Student: The target is an ATP/GTP-binding protein from Actinomycetes: MAHDQLRLPSPQIEANPEGDQLVGLPTWLWLDDGAWGPVSAVASVPGVSVRAVARPARVEWAMGDGSTVRCDGPGTPYGSAGKSRTPGGPQGESPDCGHTYRTSSAGQRSSAFPVSATVHWAVTWAGAGESGVFPGLTTTSYAAFRVAESQALNNEG
The starting design is a 65-residue minibinder: PSKKTLKAAFLARLDLMEKASQLEKELIEASGPDKDFEPIQFTEEEKVEKVKAAFKKLGLEYDDN

Co-folded model of the target and the binder:
């Protein structure tokens, strides 16, 4: 059986800062939470019914600069975890899902890193006193992140 | 697990894919009038073929029971 992707709307990739990212400044990553929840279905043959459940388990981010970020959940939306100190580090770092770029995207096609977020779904089933695990499924969303140098700009205008 | 239970499990996985794609269609339709999306719908013949393929991968004989 082929490994099938769920055909959910691609979760919207969100980041802070909302516009360009900056070299050396932590980027917060998260997914719109509308698609972060289980899906289930029941099927039957004569005498036996089974429920299958797909649950989102983790997100793997390809950041376009060669980095991969692995997050155990959809990430924390910027501003939802309070704006003071967080357990994940100094002020301004995501507590659970972030990345700090070390190079600008100026050398990239369209001057932006190609970013993807791949949600890994765990798929299980149970019925007739038995249970099991299917190979997991994935869904992938895409974005482009412009990353600018963080150097101070001459502001004389 | 019995062959009947495995059949039902593989069918449930296919129904899960159909349900997930139907939810995706509903979300796309809510986001604008110009969105087109064709949800996954398996014919009964396609479901049998996919379950047979899954049994073959496991080294199991498929029967129509």
């Amino acid at each position: 059986m082929a490994h099938d992707q769920l055909r959910l709307p691609s979760p919207q990739i969100e980041a802070n800062p909302e516009g360009d990212q900056l070299v050396g400044l932590p980027t917060w990553l998260w997914l719109d939470d509308g698609a972060w929840g289980p899906v289930s279905a029941v099927a039957s043959v004569p005498g036996v019914s089974v429920r299958a459940v797909a649950r989102p388990a983790r997100v793997e981010w390809a950041m376009g600069d060669g980095s991969t970020v692995r997050c155990d959940g959809p990430g924390t939306p910027y501003g939802s975890a309070g704006k003071s100190r967080t357990p994940g580090g100094p002020q301004g770092e995501s507590p659970d899902c972030g990345h700090t770029y070390r190079t600008s995207s100026a050398g990239q096609r369209s001057s932006a890193f190609p970013v993807s977020a791949t949600v890994h779904w765990a798929v299980t089933w149970a019925g007739a006193g038995e249970s099991g695990v299917f190979p997991g499924l994935t869904t992938t969303s895409y974005a482009a992140f412009r990353v600018a140098e963080s150097q101070a700009l001459n502001n004389e205008g | 697990p019995s062959k009947k239970t495995l059949k039902a499990a593989f069918l449930a996985r296919l129904d899960l894919m159909e349900k997930a794609s139907q939810l995706e269609k509903e979300l796309i339709e809510a986001s604008g009038p110009d969105k087109d999306f064709e949800p996954i719908q398996f014919t009964e013949e396609e479901k049998v073929e996919k379950v047979k393929a899954a049994f073959k991968k496991l080294g199991l004989e498929y029967d129509d029971n």
How does it sit?

Tutor: The structures and all changes in binding are computed, not measured. The binder lays its first helix across the target's strands. P1, T5 and A9 touch target W125, A9, F10 and R13 meet target F134, and L16 rests against target V39, S40, A41 and A52. The backbone of S2 hydrogen-bonds to target E130, and K4 to the backbone of target P46.

Student: Binder A9 touches target W125 and F134, E24 touches target P9, and I40, in a loop, touches target R7. Suppose A9W+E24Y+I40D were introduced. What would happen to binding?

Tutor: It would probably weaken greatly, and no reliable pose emerges. Tryptophan may be too large for alanine's space, but the three replacements can't be judged separately.

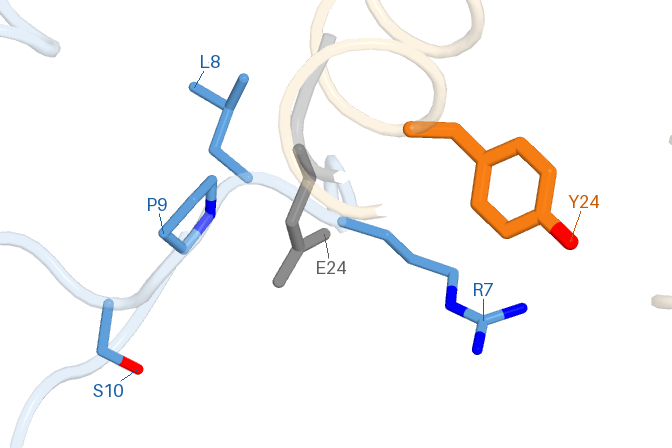
E24Y is laid onto the earlier pose near target R7, P9 and S10, with the old side chain gray, the new one orange and target residues blue. In every panel, a dashed line is a polar contact in that particular model; the text follows the consensus of the predictions, so the two can differ.

Student: Should E24N alone, shortening that glutamate beside target P9, go into affinity maturation?

Tutor: No; it is predicted to undermine binding. N24 touches target L8 and P9 and hydrogen-bonds to target S10. Those contacts look useful, so they don't explain the loss.

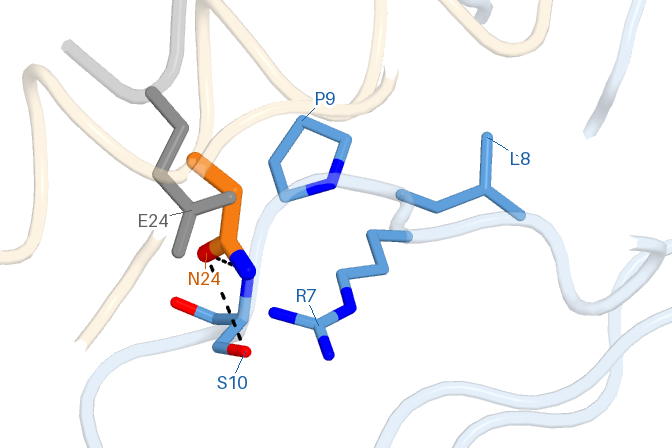
E24N is shown with target R7, L8, P9 and S10.

Student: S21, in the binder's first helix, only grazes target R7. Is S21N an upgrade over the best design so far?

Tutor: No, it's a predicted downgrade. N21 lies against target R7 and hydrogen-bonds to its backbone. Perhaps those bonds don't repay the cost of stripping water from polar groups.

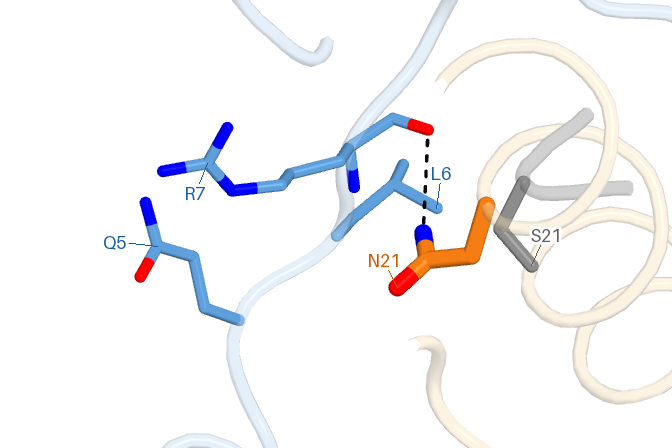
S21N is shown with target Q5, L6 and R7.

Student: At the binder's tip, P1 touches target W125 and E130, and S2 bonds to that glutamate. L16 covers the patch around target V39 and A52. How does P1Y+S2N+L16Y change binding?

Tutor: It sharply erodes predicted binding, leaving the placement uncertain. Tyrosine might crowd the patch that leucine fits, though the tip replacements could also be responsible.

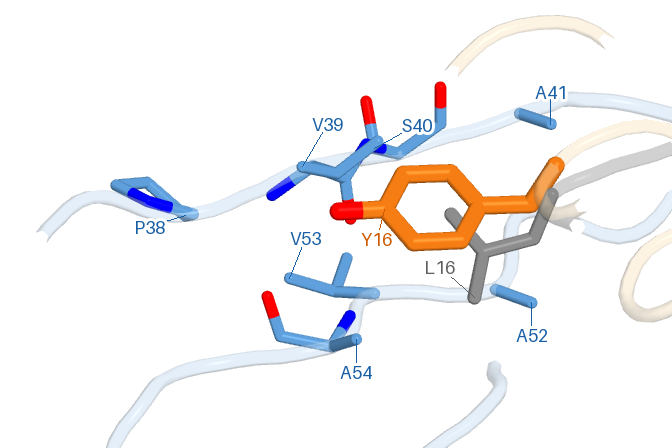
L16Y is laid onto the earlier pose near target V39, S40, A41 and A52.

Student: Binder K4 touches target V45 and V48 and bonds to target P46. M17 brushes target D4, and E38, in a loop, has no lasting contact. What would K4L+M17R+E38F do?

Tutor: Binding is expected to fall steeply, with no dependable pose. Leucine can't make lysine's side-chain hydrogen bond, which may contribute, but this design doesn't isolate that loss.

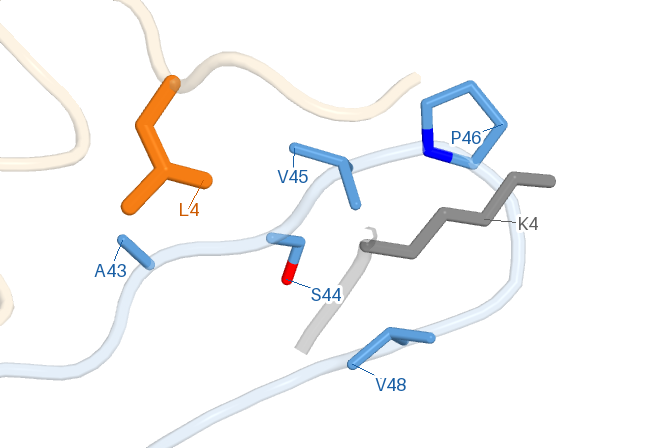
K4L is laid onto the earlier pose near target V45, P46 and V48.

Student: Should E24Q, neutralizing the binder's glutamate beside target P9, be taken forward?

Tutor: No; it is predicted to undermine binding severely. The binder has no clear placement, so contacts can't explain why such a conservative replacement costs so much.

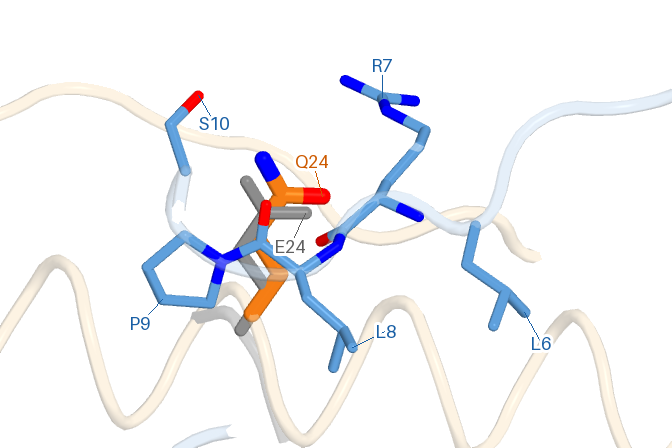
E24Q is laid onto the earlier pose near target R7, L8, P9 and S10.

Student: Binder A20, in the first helix, lightly touches target R7, L8 and V39. Is A20Y an upgrade?

Tutor: No, modelled binding is weaker. Y20 reaches target L8, P9, V39 and W121. That is plausible hydrophobic company for a ring, but accommodating it may disturb how the helix sits.

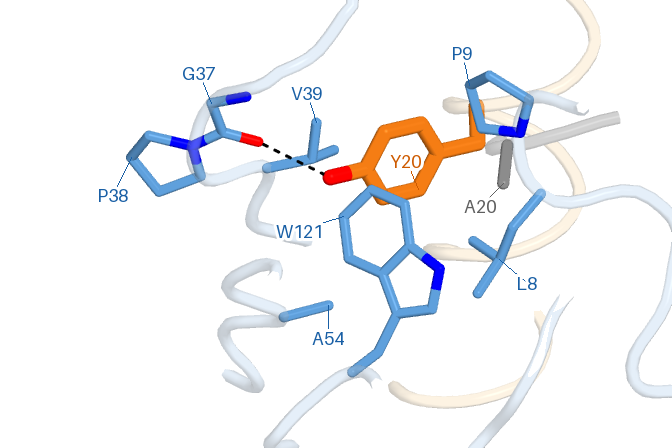
A20Y is shown with target L8, P9, V39 and W121.

Student: Early in that helix, A8 rests on target V50. Explain briefly how A8I changes binding.

Tutor: It erodes predicted binding. I8 touches target A43, V45, V48 and V50, but K4 loses its hydrogen bond to target P46. The branched side chain may nudge this end of the helix out of place. The starting design remains the best design so far.

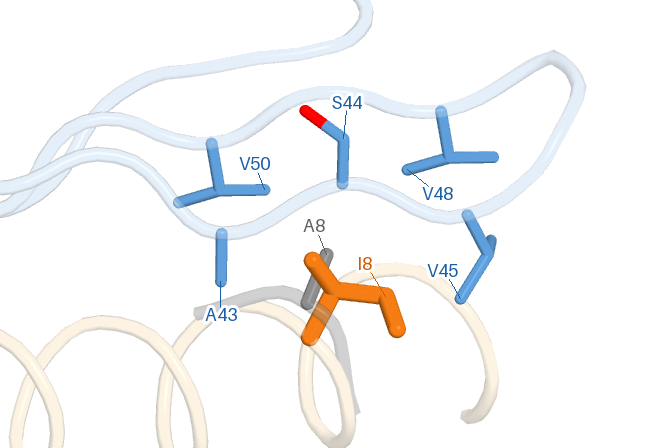
A8I is shown with target A43, V45, V48 and V50.

Student: Further along, K19 touches target V39 and hydrogen-bonds to the backbone of target S40. Suppose K19F were introduced. What would happen?

Tutor: Binding is predicted to improve, so K19F is carried forward. F19 gives up the hydrogen bond but stays on target V39, whose nonpolar side chain plausibly suits a ring better than a charge. Elsewhere, R13 gains contact with target P135, L23 with target T139, and P33 with target Y142, suggesting that the binder settles into a shifted pose.

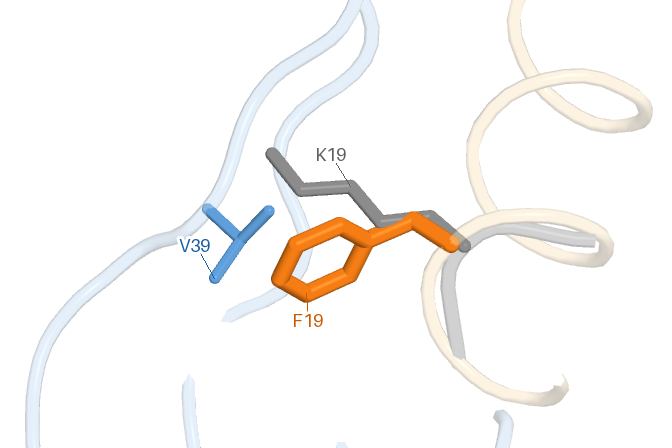
K19F is shown beside target V39, with the old binder laid onto the new pose.

Student: In that design, binder E24 lies against target T140. Should E24N go into affinity maturation here?

Tutor: Yes; it is expected to boost binding, and it joins K19F. N24 hydrogen-bonds to the backbone of target T138 and T140 and touches target T139, while A20 gains target L137. An amide can both donate and accept hydrogen bonds, which suits a strand's exposed backbone. The same replacement hurts in the starting design, so its value seems to depend on which part of the target it faces.

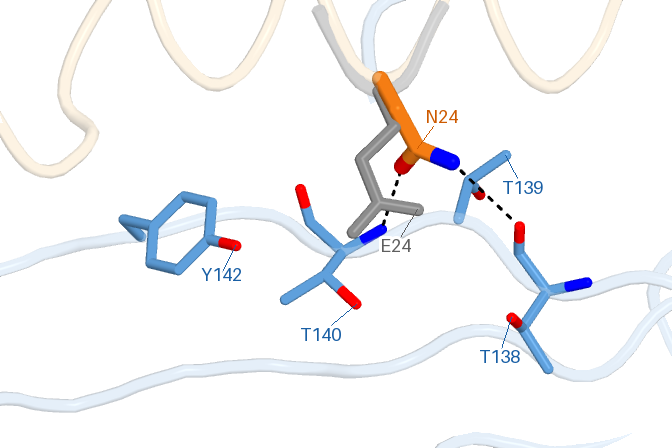
E24N is shown with target T138, T139, T140 and Y142.

Student: In the first helix, T5 touches target W125 and hydrogen-bonds to target E130, L11 grazes target A43 and V45, and L23 meets target P11 and T139. Is T5K+L11V+L23F an upgrade over the best design so far?

Tutor: No, it's a large predicted downgrade, without a trustworthy pose. Lysine may spoil threonine's fit, phenylalanine may crowd its site, and valine favors helices less than leucine does. Any of these could contribute.

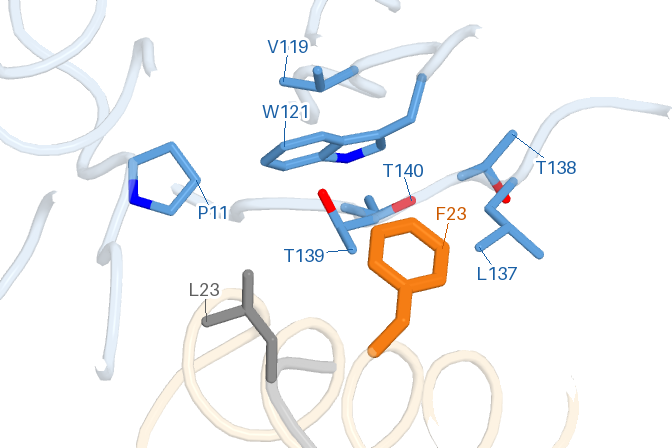
L23F is laid onto the earlier pose near target P11, W121 and T139.

Student: Binder E26, late in that helix, just brushes target L8. How does E26D change binding?

Tutor: It leaves predicted binding about as is, and isn't kept. The shorter D26 has no persistent target contact, and there is probably little to lose here.

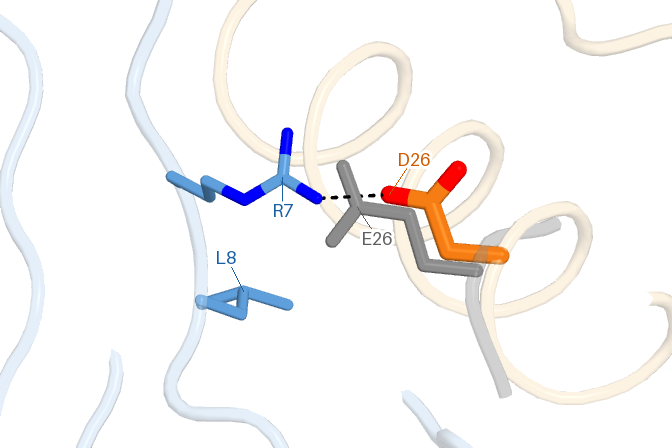
E26D is shown with target R7 and L8.

Student: Binder A12, mid-helix, now lightly touches target A41, A43, V50 and A52. What would happen with A12L?

Tutor: Binding would be expected to weaken greatly. L12 presses against those residues plus target R51 and F134, and other contacts appear further along the helix. However, P1 loses target W125, and S2 and T5 lose their hydrogen bonds to target E130. Leucine may act as a wedge that lifts the tip, echoing A8I.

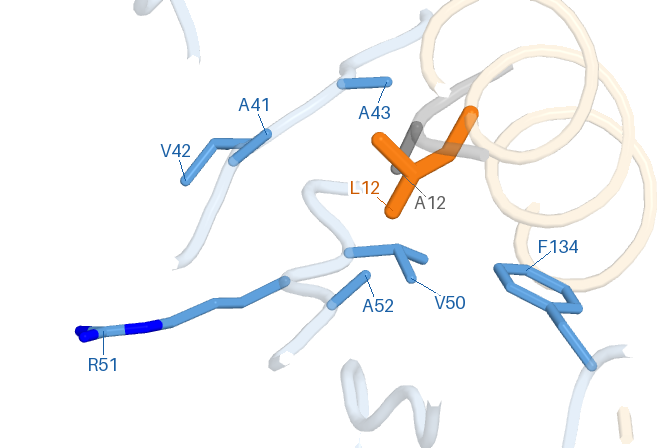
A12L is shown with target A41, A43, V50, A52 and F134.

Student: Binder R13 touches target F134 and hydrogen-bonds to the backbone of target P135 and G136. M17 skims target L137, and K35, in a loop, has no regular partner. Should R13Y+M17I+K35I be taken forward?

Tutor: Yes; together they boost predicted binding, and all are kept. Y13 nestles against target V123, F134, P135 and L137 and still bonds to the backbone of target P135, although T5 loses its bond to target E130. Tyrosine offers a ring for this hydrophobic patch along with a hydrogen-bonding hydroxyl. I17 still only skims target L137, and I35 has no stable contact, so Y13 shows the clearest change in contacts, but no design separates their contributions.

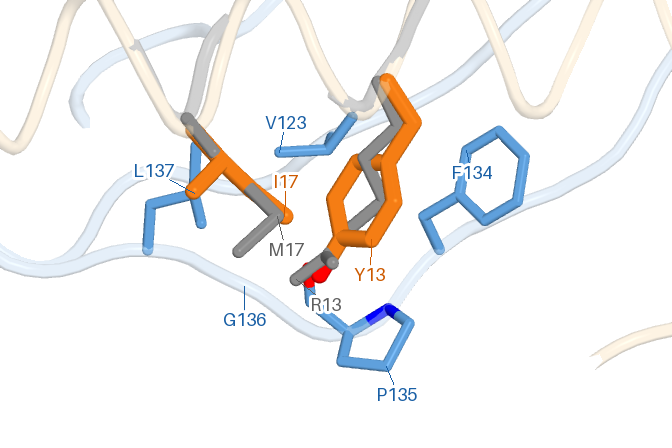
R13Y+M17I is shown with target V123, F134, P135, G136 and L137.

Student: K47, in the binder's second helix, makes no sustained target contact. Is K47R an upgrade?

Tutor: No, it's predicted to be a sideways move, and isn't kept. R47 doesn't engage the target either, so swapping one positive charge for another probably matters little.

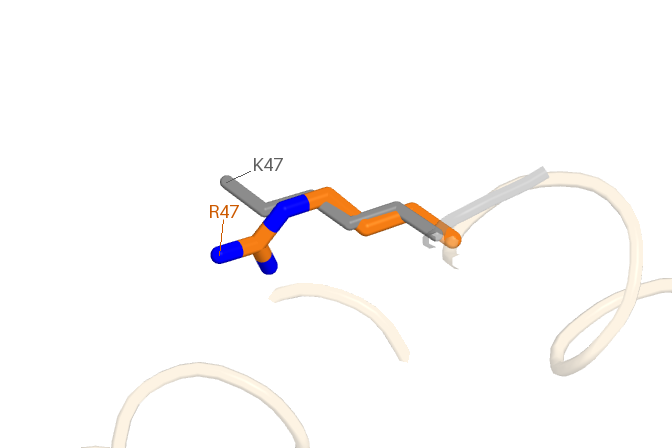
K47R is shown with no target residue close enough to draw.

Student: Binder F10 touches target F134, L23 touches target T139, and P33, in a loop, touches target Y142. Explain how F10Y+L23K+P33L changes binding.

Tutor: It leaves computed binding about the same, so these aren't carried forward. Each new residue keeps its predecessor's partner. I35 gains target Y142, and L27 trades target P11 for target Q12. These sites seem tolerant, though opposing effects could be cancelling.

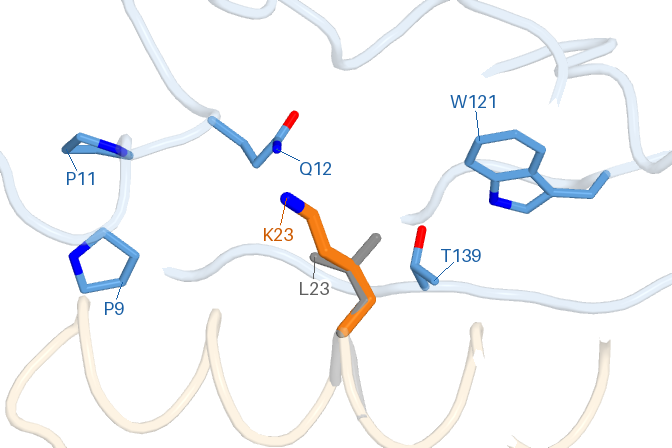
L23K is shown with target P9, P11, Q12, W121 and T139.

Student: Which design is best overall?

Tutor: The one carrying R13Y+M17I+K19F+E24N+K35I. It is predicted to bind far better than the start, and its interface is modelled with confidence.
Its sequence is: PSKKTLKAAFLAYLDLIEFASQLNKELIEASGPDIDFEPIQFTEEEKVEKVKAAFKKLGLEYDDN

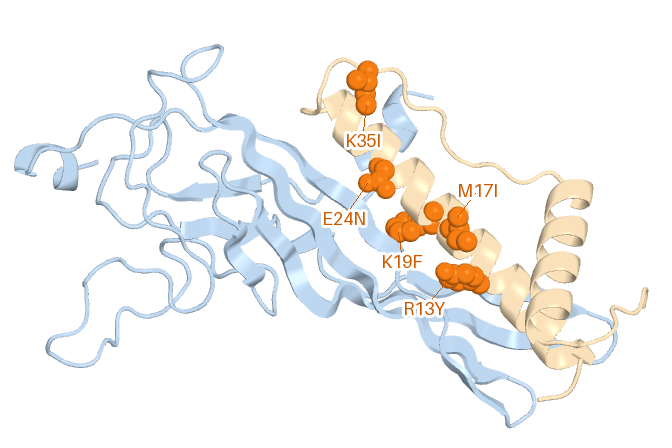
The final complex shows the target in pale blue and the binder in pale orange, with side chains that differ from the start as orange spheres.

Student: What does this target want from a binder?

Tutor: The predictions favor a long helix held at both ends. At the tip, P1 and T5 cover target W125, the backbone of S2 bonds to target E130, and K4 bonds to the backbone of target P46. At the far end, L27 meets target P11, T140 and S141, while I28, S31 and P33 gather around target Y142.

In between, they favor leucine at binder position 16 and phenylalanine at 19, both on target V39. Tyrosine at 13 appears to suit the patch around target F134 and L137, though it comes with other replacements. A short amide at 24 suits the backbone of target T138 and T140, but helps only in the design already carrying F19.

They favor keeping alanine at 8 and 12, and at 20 at least in the starting pose, since larger side chains there add contacts yet weaken predicted binding. They also argue against S21N and E24Q in that pose, and against disturbing the tip, while conservative replacements at 26 and 47 offer little. Extra contact at one position seems worthwhile only when the rest of the helix stays seated.